User: The target is a DUF2218 domain-containing protein from Sphingomonas.

Target sequence: MTNQCEGRVATASASRYLQQLCKHWSRRFAVEFDAATGRVPFDNGAVLELTAHDDSLALVLSVPTDGNDDRMRGVVEEHLNRFAFREAPLPFEWQEWKVNGHD

Starting nanobody, numbered sequentially: QVQLQESGGGLVQAGGSLRLSCAASGTIISDFWMGWYRQAPGKERELVAGIEDDGETGYADSVKSRFTISRDNAKNTVYLQMNSLKPEDTAVYYCAADDIGSLEPLYWGQGTQVTVSS

Computed backbone of the complex, before any changes:
């Protein structure tokens, strides 16, 4: 059982940030990515999925129901802001957390 | 326990150069992402330069081509070479370290003051 949060960042550089972030975390996690999509499976059971569009970066963050929701969202924001320091702070738009019943 | 100690700051005239050093102790940083941040009075702390464990680098546009980040893993040390300094570069400069994959906050040094006079 996981909580899931959808987010979006308006940016013209979505693919660049996706690839930089995925390459960074591929040093420790079994990341799969290309220029348009990425999937980062963290070792605490959380998963980040990224989709690059021409004018935005779409995010889906899934976190086990163990109280790490806000922490993991903060980790994602800090890392993206790190790679996007020309335009940081990025304008993150997150939807409400939802319980996700499929594992 | 990771400790980061910056050195090399000081007062310099515009157009001059400084080299900052960040010596790490308590761990080996060869597998870390390392960065230099700066904070001018009344402003937020900003990332200036970063270097990955494999040596890949990135820079803020305001310092591109003037600043160079490098690492010497044998000395457990990261450097920031700052050339063609401008008064706008005046700030406290902080070294930061990310143990990639730990998912913990960055480690921070105490900072070193750089003052560029016109």
């Amino acid at each position: 059982m996981t909580n899931q949060c959808e987010g979006r960042v308006a940016t013209a550089s979505a693919s660049r940030y996706l690839q930089q972030l995925c390459k960074h975390w591929s040093r420790r996690f079994a990341v799969e990515f290309d220029a348009a999509t990425g999937r980062v499976p963290f070792d605490n059971g959380a998963v980040l999925e990224l989709t690059a569009h021409d004018d935005s970066l779409a995010l889906v963050l899934s976190v086990p129901t163990d109280g790490n929701d806000d922490r993991m969202r903060g980790v994602v924001e800090e890392h993206l802001n790190r790679f996007a320091f020309r335009e940081a702070p990025l304008p993150f738009e997150w939807q409400e957390w939802k319980v996700n019943g499929h594992d | 326990q990771v400790q980061l100690q910056e050195s090399g700051g000081g007062l310099v005239q515009a157009g001059g150069s400084l080299r900052l050093s960040c010596a790490a102790s308590g761990t080996i940083i060869s597998d870390f992402w390392m960065g230099w941040y700066r904070q001018a009075p009344g402003k937020e702390r900003e990332l200036v330069a970063g270097i990955e464990d494999d040596g890949e680098t990135g820079y803020a546009d305001s310092v591109k081509s003037r600043f160079t980040i490098s690492r010497d893993n044998a000395k457990n040390t990261v450097y920031l070479q700052m050339n063609s300094l401008k008064p706008e570069d005046t700030a406290v400069y902080y070294c930061a370290a990310d143990d990639i994959g730990s998912l913990e906050p960055l480690y921070w040094g105490q900072g070193t003051q750089v003052t560029v006079s016109s």

Advisor: All structures and binding effects discussed here are computed predictions, not measurements.

User: What does D99Q/L103D do in the first round?

Advisor: In the binder's CDR3, Asp99 forms a salt bridge with target Arg28, while Leu103 packs against Phe29, Phe42 and Met72 and makes a backbone hydrogen bond to Arg71. The pair is predicted to diminish binding sharply, and no reliable pose emerges. Losing a charge pair and pushing a carboxylate into a hydrophobic patch could both hurt.

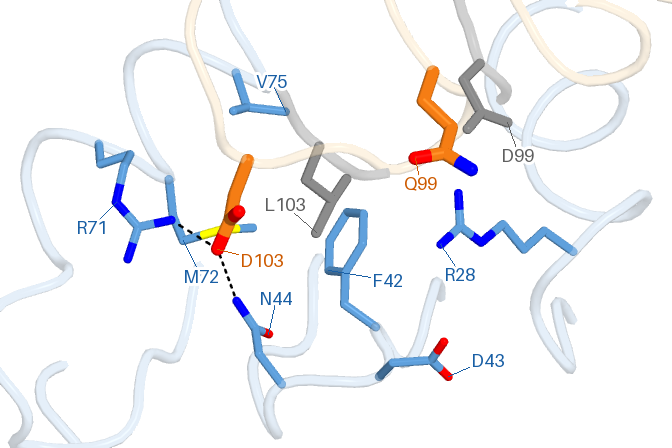
D99Q/L103D near Arg28, Phe42 and Met72, with old side chains gray, new ones orange and target residues blue. Throughout, dashed lines are the polar contacts of just the one model drawn; only those that persist from model to model count as bonds in the text.

User: And D54E/D98S/G101M?

Advisor: Binder Asp54, in CDR2, pairs with target Arg27. In CDR3, Asp98 hydrogen-bonds to His79 and pairs with Arg82, and Gly101 grazes Arg28 and Phe29. This variant is predicted to bind far worse, with its placement uncertain. Serine cannot replace the salt bridge to Arg82, and methionine may crowd the loop.

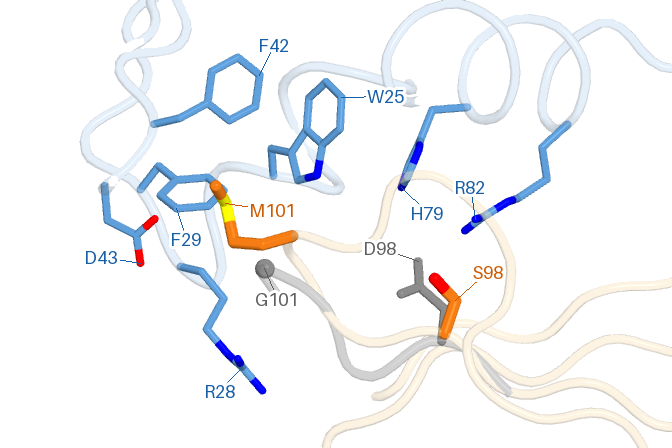
D98S/G101M overlaid on the earlier pose, near target Arg28, His79 and Arg82.

User: What about E56D/Y59S/I100P?

Advisor: In the binder's CDR2, Glu56 pairs with target Lys23 and Tyr59 brushes Phe85. Ile100, in CDR3, rests on His24, Arg27 and Arg28, with a backbone hydrogen bond to Arg28. The combination is predicted to improve binding and becomes the running best.

Asp56 keeps the salt bridge, Ser59 gains a backbone hydrogen bond to Arg86, and Pro100 keeps the packing while the backbone bond shifts to Trp25. Binder Glu52 trades its hydrogen bond to His24 for a salt bridge with Lys23, Asp98 picks up His24, and Trp33 and Leu47 lose some packing. Proline may stiffen the loop usefully, but the credit cannot be divided.

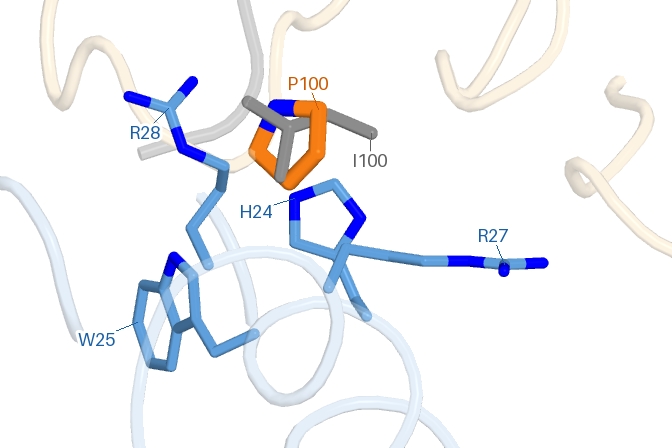
I100P beside target His24, Trp25, Arg27 and Arg28.

User: How does D54N/D99N/G101R fare?

Advisor: Binder Asp54 now pairs with target Lys23, Asp99 pairs with Arg28, and Gly101 skims Arg28 and Phe29. The variant is predicted to bind much more weakly, without a dependable pose. Removing acids and adding arginine probably clashes with this positively charged surface.

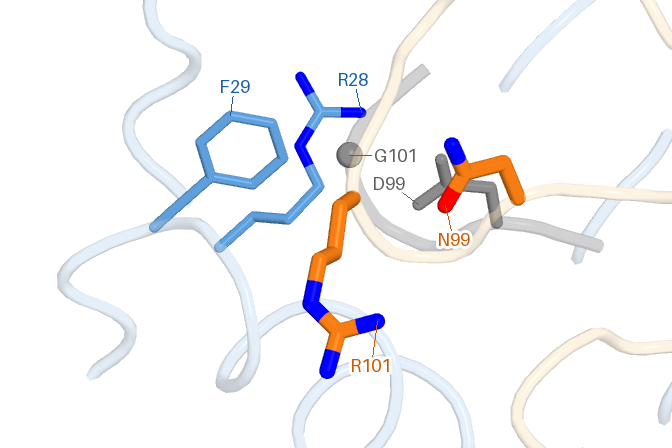
D99N/G101R near target Arg28 and Phe29.

User: What happens with I28S/E104D?

Advisor: The binder's Ile28, in CDR1, has no lasting contact, while Glu104, in CDR3, pairs with target Arg71. These substitutions are predicted to boost binding, and both join the running best. Ser28 stays clear, Asp104 keeps the salt bridge, and binder Glu52 gains packing against Phe83. The shorter acid may seat the loop better, though the contacts explain little.

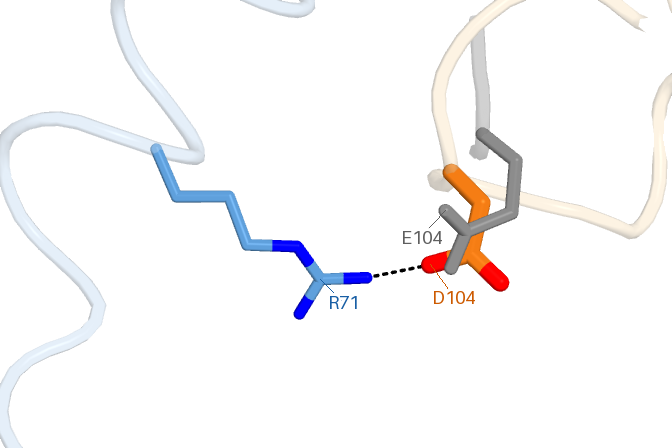
E104D beside target Arg71.

User: And E52M/L103Q?

Advisor: Binder Glu52, in CDR2, hydrogen-bonds to target Gln20, pairs with Lys23 and lies against Phe83. Leu103 sits on Phe42, Met72 and Val75. Together the changes are predicted to impair binding severely. Met52 retains only Phe83, Gln103 just grazes Arg71, and Asp98 loses its hydrogen bond to His24. Each site probably gets the opposite of the chemistry it needs.

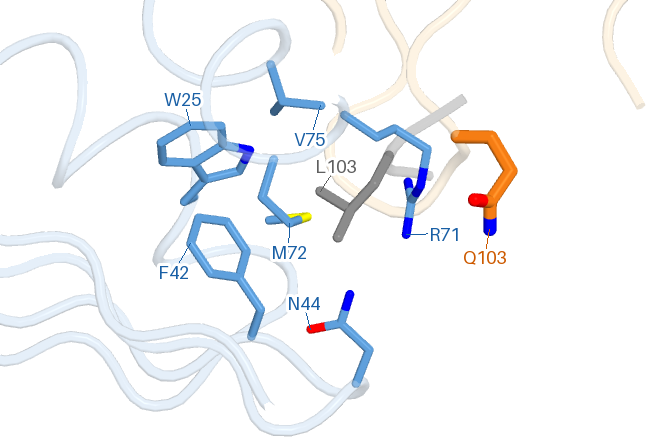
L103Q near target Phe42, Arg71, Met72 and Val75.

User: What about E52D alone?

Advisor: Binder Glu52 spans target Gln20, Lys23 and Phe83. With aspartate, the design is predicted to bind worse. The Lys23 salt bridge survives, but the other contacts go, as does Asp98's packing on Arg82. Since the charge is unchanged, glutamate's extra reach seems to matter.

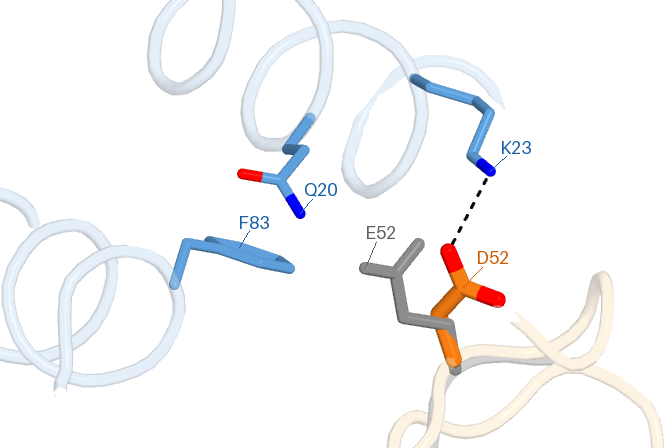
E52D among target Gln20, Lys23 and Phe83.

User: What does D98T/P100V do?

Advisor: Binder Asp98 hydrogen-bonds to target His24 and His79 and pairs with Arg82, while Pro100 lies against His24, Arg27 and Arg28. The pair is predicted to diminish binding greatly, leaving the pose unresolved. Threonine lacks the charge for that polar network, and valine may loosen the loop.

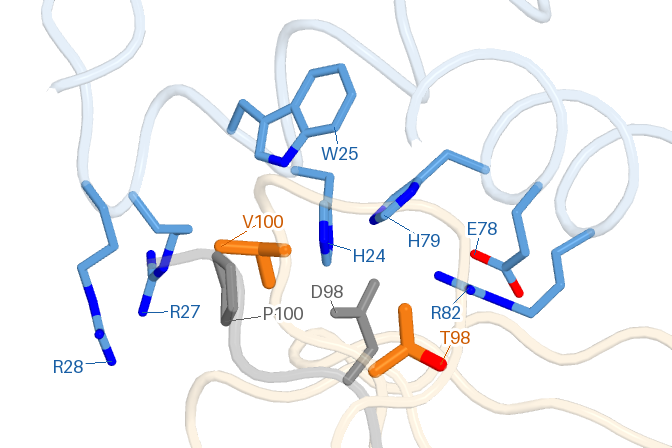
D98T/P100V overlaid on the earlier pose, near target His24, Arg27, His79 and Arg82.

User: And G58N/S59R/D99E?

Advisor: In the binder's CDR2, Gly58 brushes target Phe85 and Ser59 has its backbone bond to Arg86. Asp99 pairs with Arg28. This set is predicted to bind much worse. Asn58 packs against Phe85, but Arg59 loses the backbone bond and Glu99 merely skims His24. Binder Ser102 gains a backbone bond to Trp25, while Asp31 releases Arg28 and Glu52 releases Gln20 and Lys23. Bulkier side chains may displace the binder, and Arg59 brings like charge near Arg86.

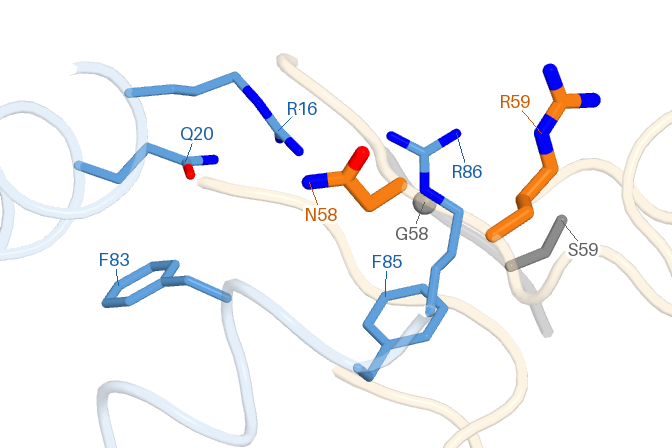
G58N/S59R near target Phe83, Phe85 and Arg86.

User: How about G58Y/P100R/L103M?

Advisor: Binder Gly58 lightly contacts target Phe85, Pro100 rests on His24, Arg27 and Arg28, and Leu103 covers Phe42, Met72 and Val75. The changes are predicted to impair binding heavily. Tyr58 packs against Phe85, Arg100 hydrogen-bonds to His24, and Met103 shifts to Asn68, Arg71 and Met72, leaving Phe42 to binder Ser102. Asp31 and Glu52 lose the same partners as in the previous round, which the new contacts apparently cannot offset.

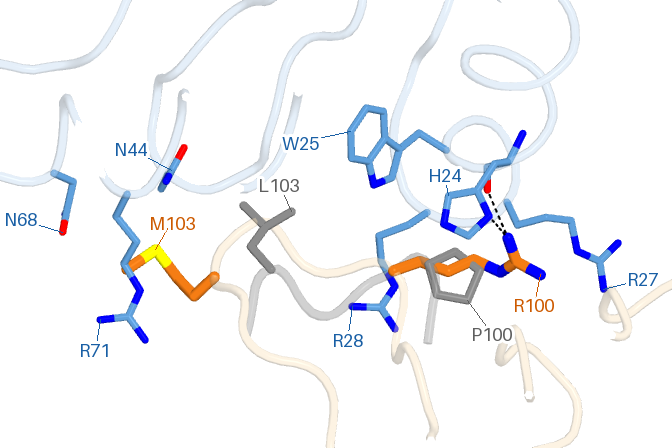
P100R/L103M near target His24, Arg27, Asn68 and Arg71.

User: What comes of W33Q/P100I?

Advisor: Binder Trp33, in CDR1, lies against target Arg82 and Phe83, and Pro100 against His24, Arg27 and Arg28. The variant is predicted to bind far more weakly, with no trustworthy pose. The starting design accommodates Ile100, so suspicion falls on losing tryptophan's broad ring, although that change is not isolated.

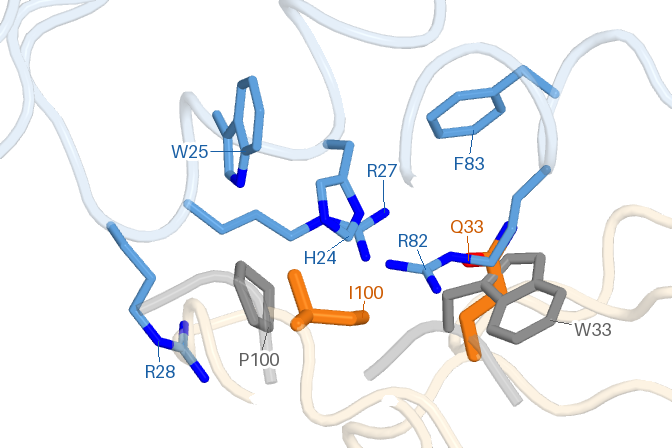
W33Q/P100I near target His24, Arg27, Arg82 and Phe83.

User: And D31G/D99A/L106F?

Advisor: Binder Asp31, in CDR1, pairs with target Arg27 and Arg28. In CDR3, Asp99 also pairs with Arg28, and Leu106 grazes Glu78 and Arg82. These substitutions are predicted to diminish binding drastically, and the placement is unclear. Stripping the acids that face those neighboring arginines is a likely cause.

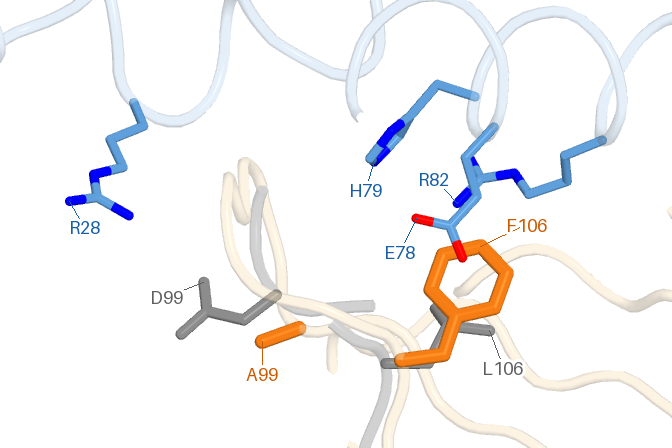
D99A/L106F near target Arg28, Glu78 and Arg82.

User: What about D31S/L103V/D104E?

Advisor: Binder Asp31 pairs with target Arg27 and Arg28, Leu103 fills the patch around Phe42, and Asp104 pairs with Arg71. The result is predicted to bind far worse, again without a settled pose. Glu104 is tolerated in earlier designs, so the lost charge at 31 or valine's shorter reach seems more likely responsible.

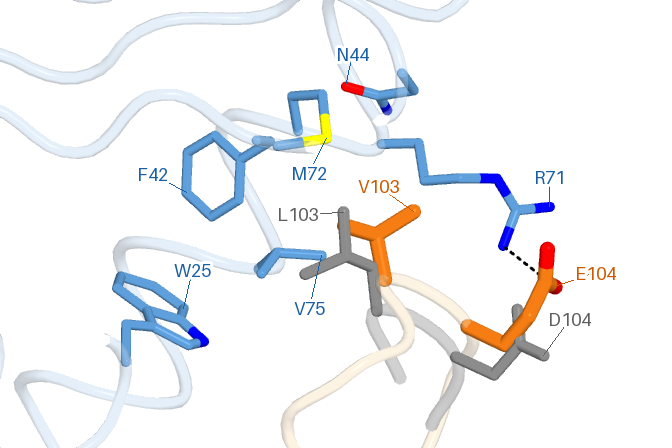
L103V/D104E near target Phe42, Arg71, Met72 and Val75.

User: What does D53S do?

Advisor: Binder Asp53, in CDR2, packs against target Arg27 and forms a salt bridge with it. The serine variant is predicted to bind more tightly and becomes the running best. Ser53 only brushes Arg27, while Pro100 gains packing against Trp25. The contacts do not fully explain this, but binder Asp31 already serves Arg27, so another acid may be redundant.

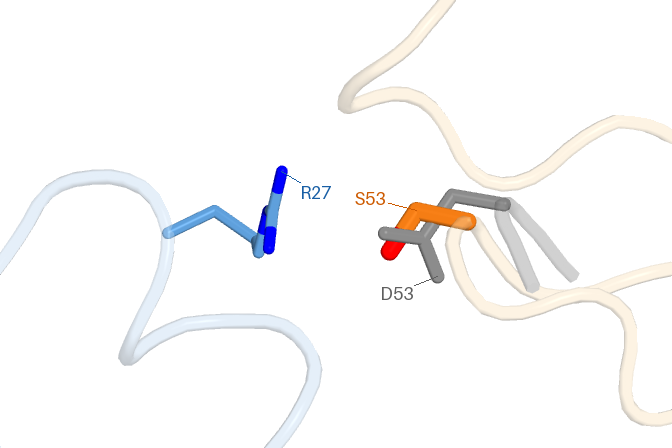
D53S beside target Arg27.

User: And S53D/S59Y/P100V?

Advisor: Binder Ser53 grazes target Arg27, Ser59 has its backbone bond to Arg86, and Pro100 sits on His24, Trp25 and Arg27. The combination is predicted to impair binding greatly. Asp53 regains its salt bridge, but Tyr59 loses the backbone bond and Val100 loses Arg27. Binder Trp33 also leaves Phe83, and Glu52 leaves Gln20 and Lys23, suggesting a wider shift in fit.

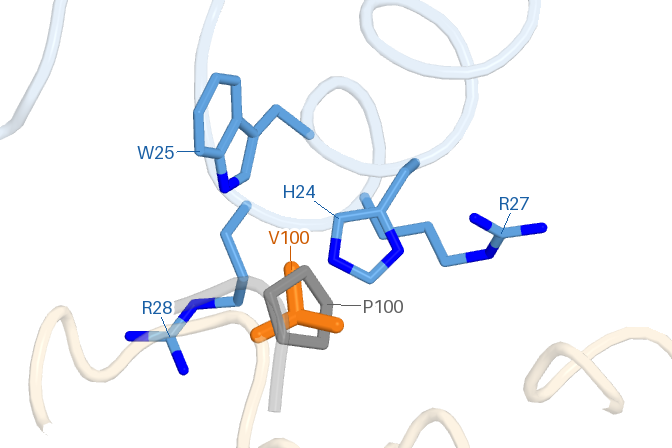
P100V beside target His24, Trp25, Arg27 and Arg28.

User: How does E52D/S53D/S59Y fare?

Advisor: Binder Glu52 reaches target Gln20, Lys23 and Phe83, Ser53 skims Arg27, and Ser59 bonds through the backbone to Arg86. This variant is predicted to bind much more weakly. Asp52 keeps only Lys23, Asp53 pairs with Arg27, and Tyr59 just brushes Phe85 and Arg86. Aspartate is the less favored choice at both 52 and 53 in single substitutions, and the lost backbone bond may add to the cost.

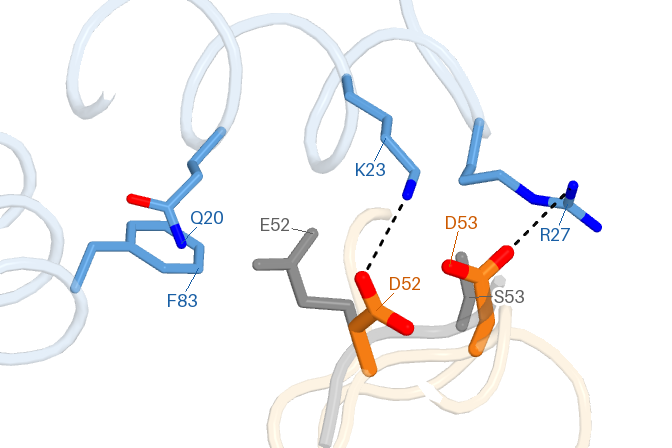
E52D/S53D near target Gln20, Lys23, Arg27 and Phe83.

User: Which design is best overall?

Advisor: The one carrying I28S/D53S/E56D/Y59S/I100P/E104D is predicted to bind far better than the start, and its modelled interface is confident.

Its sequence is: QVQLQESGGGLVQAGGSLRLSCAASGTSISDFWMGWYRQAPGKERELVAGIESDGDTGSADSVKSRFTISRDNAKNTVYLQMNSLKPEDTAVYYCAADDPGSLDPLYWGQGTQVTVSS

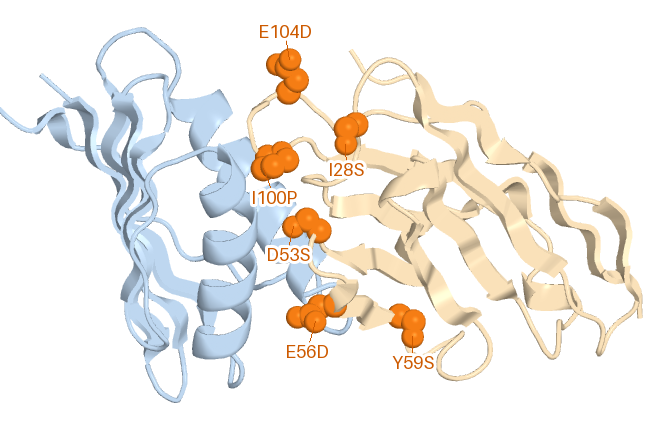
The final complex, with the target pale blue, the binder pale orange and side chains that differ from the start as orange spheres.

User: So what does this target want from a binder?

Advisor: The predictions favor well-placed acids against its basic surface. Binder Asp31 and Asp99 meet target Arg27 and Arg28, Asp54 and Asp56 meet Lys23, and Asp104 and framework Asp61 meet Arg71 and Arg86. Position 52 needs glutamate's length to span Gln20, Lys23 and Phe83, and Asp98 links His24, His79 and Arg82.

They also favor leucine at 103 on the target's Phe42, Met72 and Val75, tryptophan at 33 over Arg82 and Phe83, proline at 100 against the helix bearing His24, and small serines at 53 and 59.

The models argue against neutralizing the key acids, adding arginines, putting bulk at 58 or 101, or making 103 polar, though that evidence comes from combined substitutions. They also caution against keeping a salt bridge for its own sake, since position 53 is predicted to do better without one.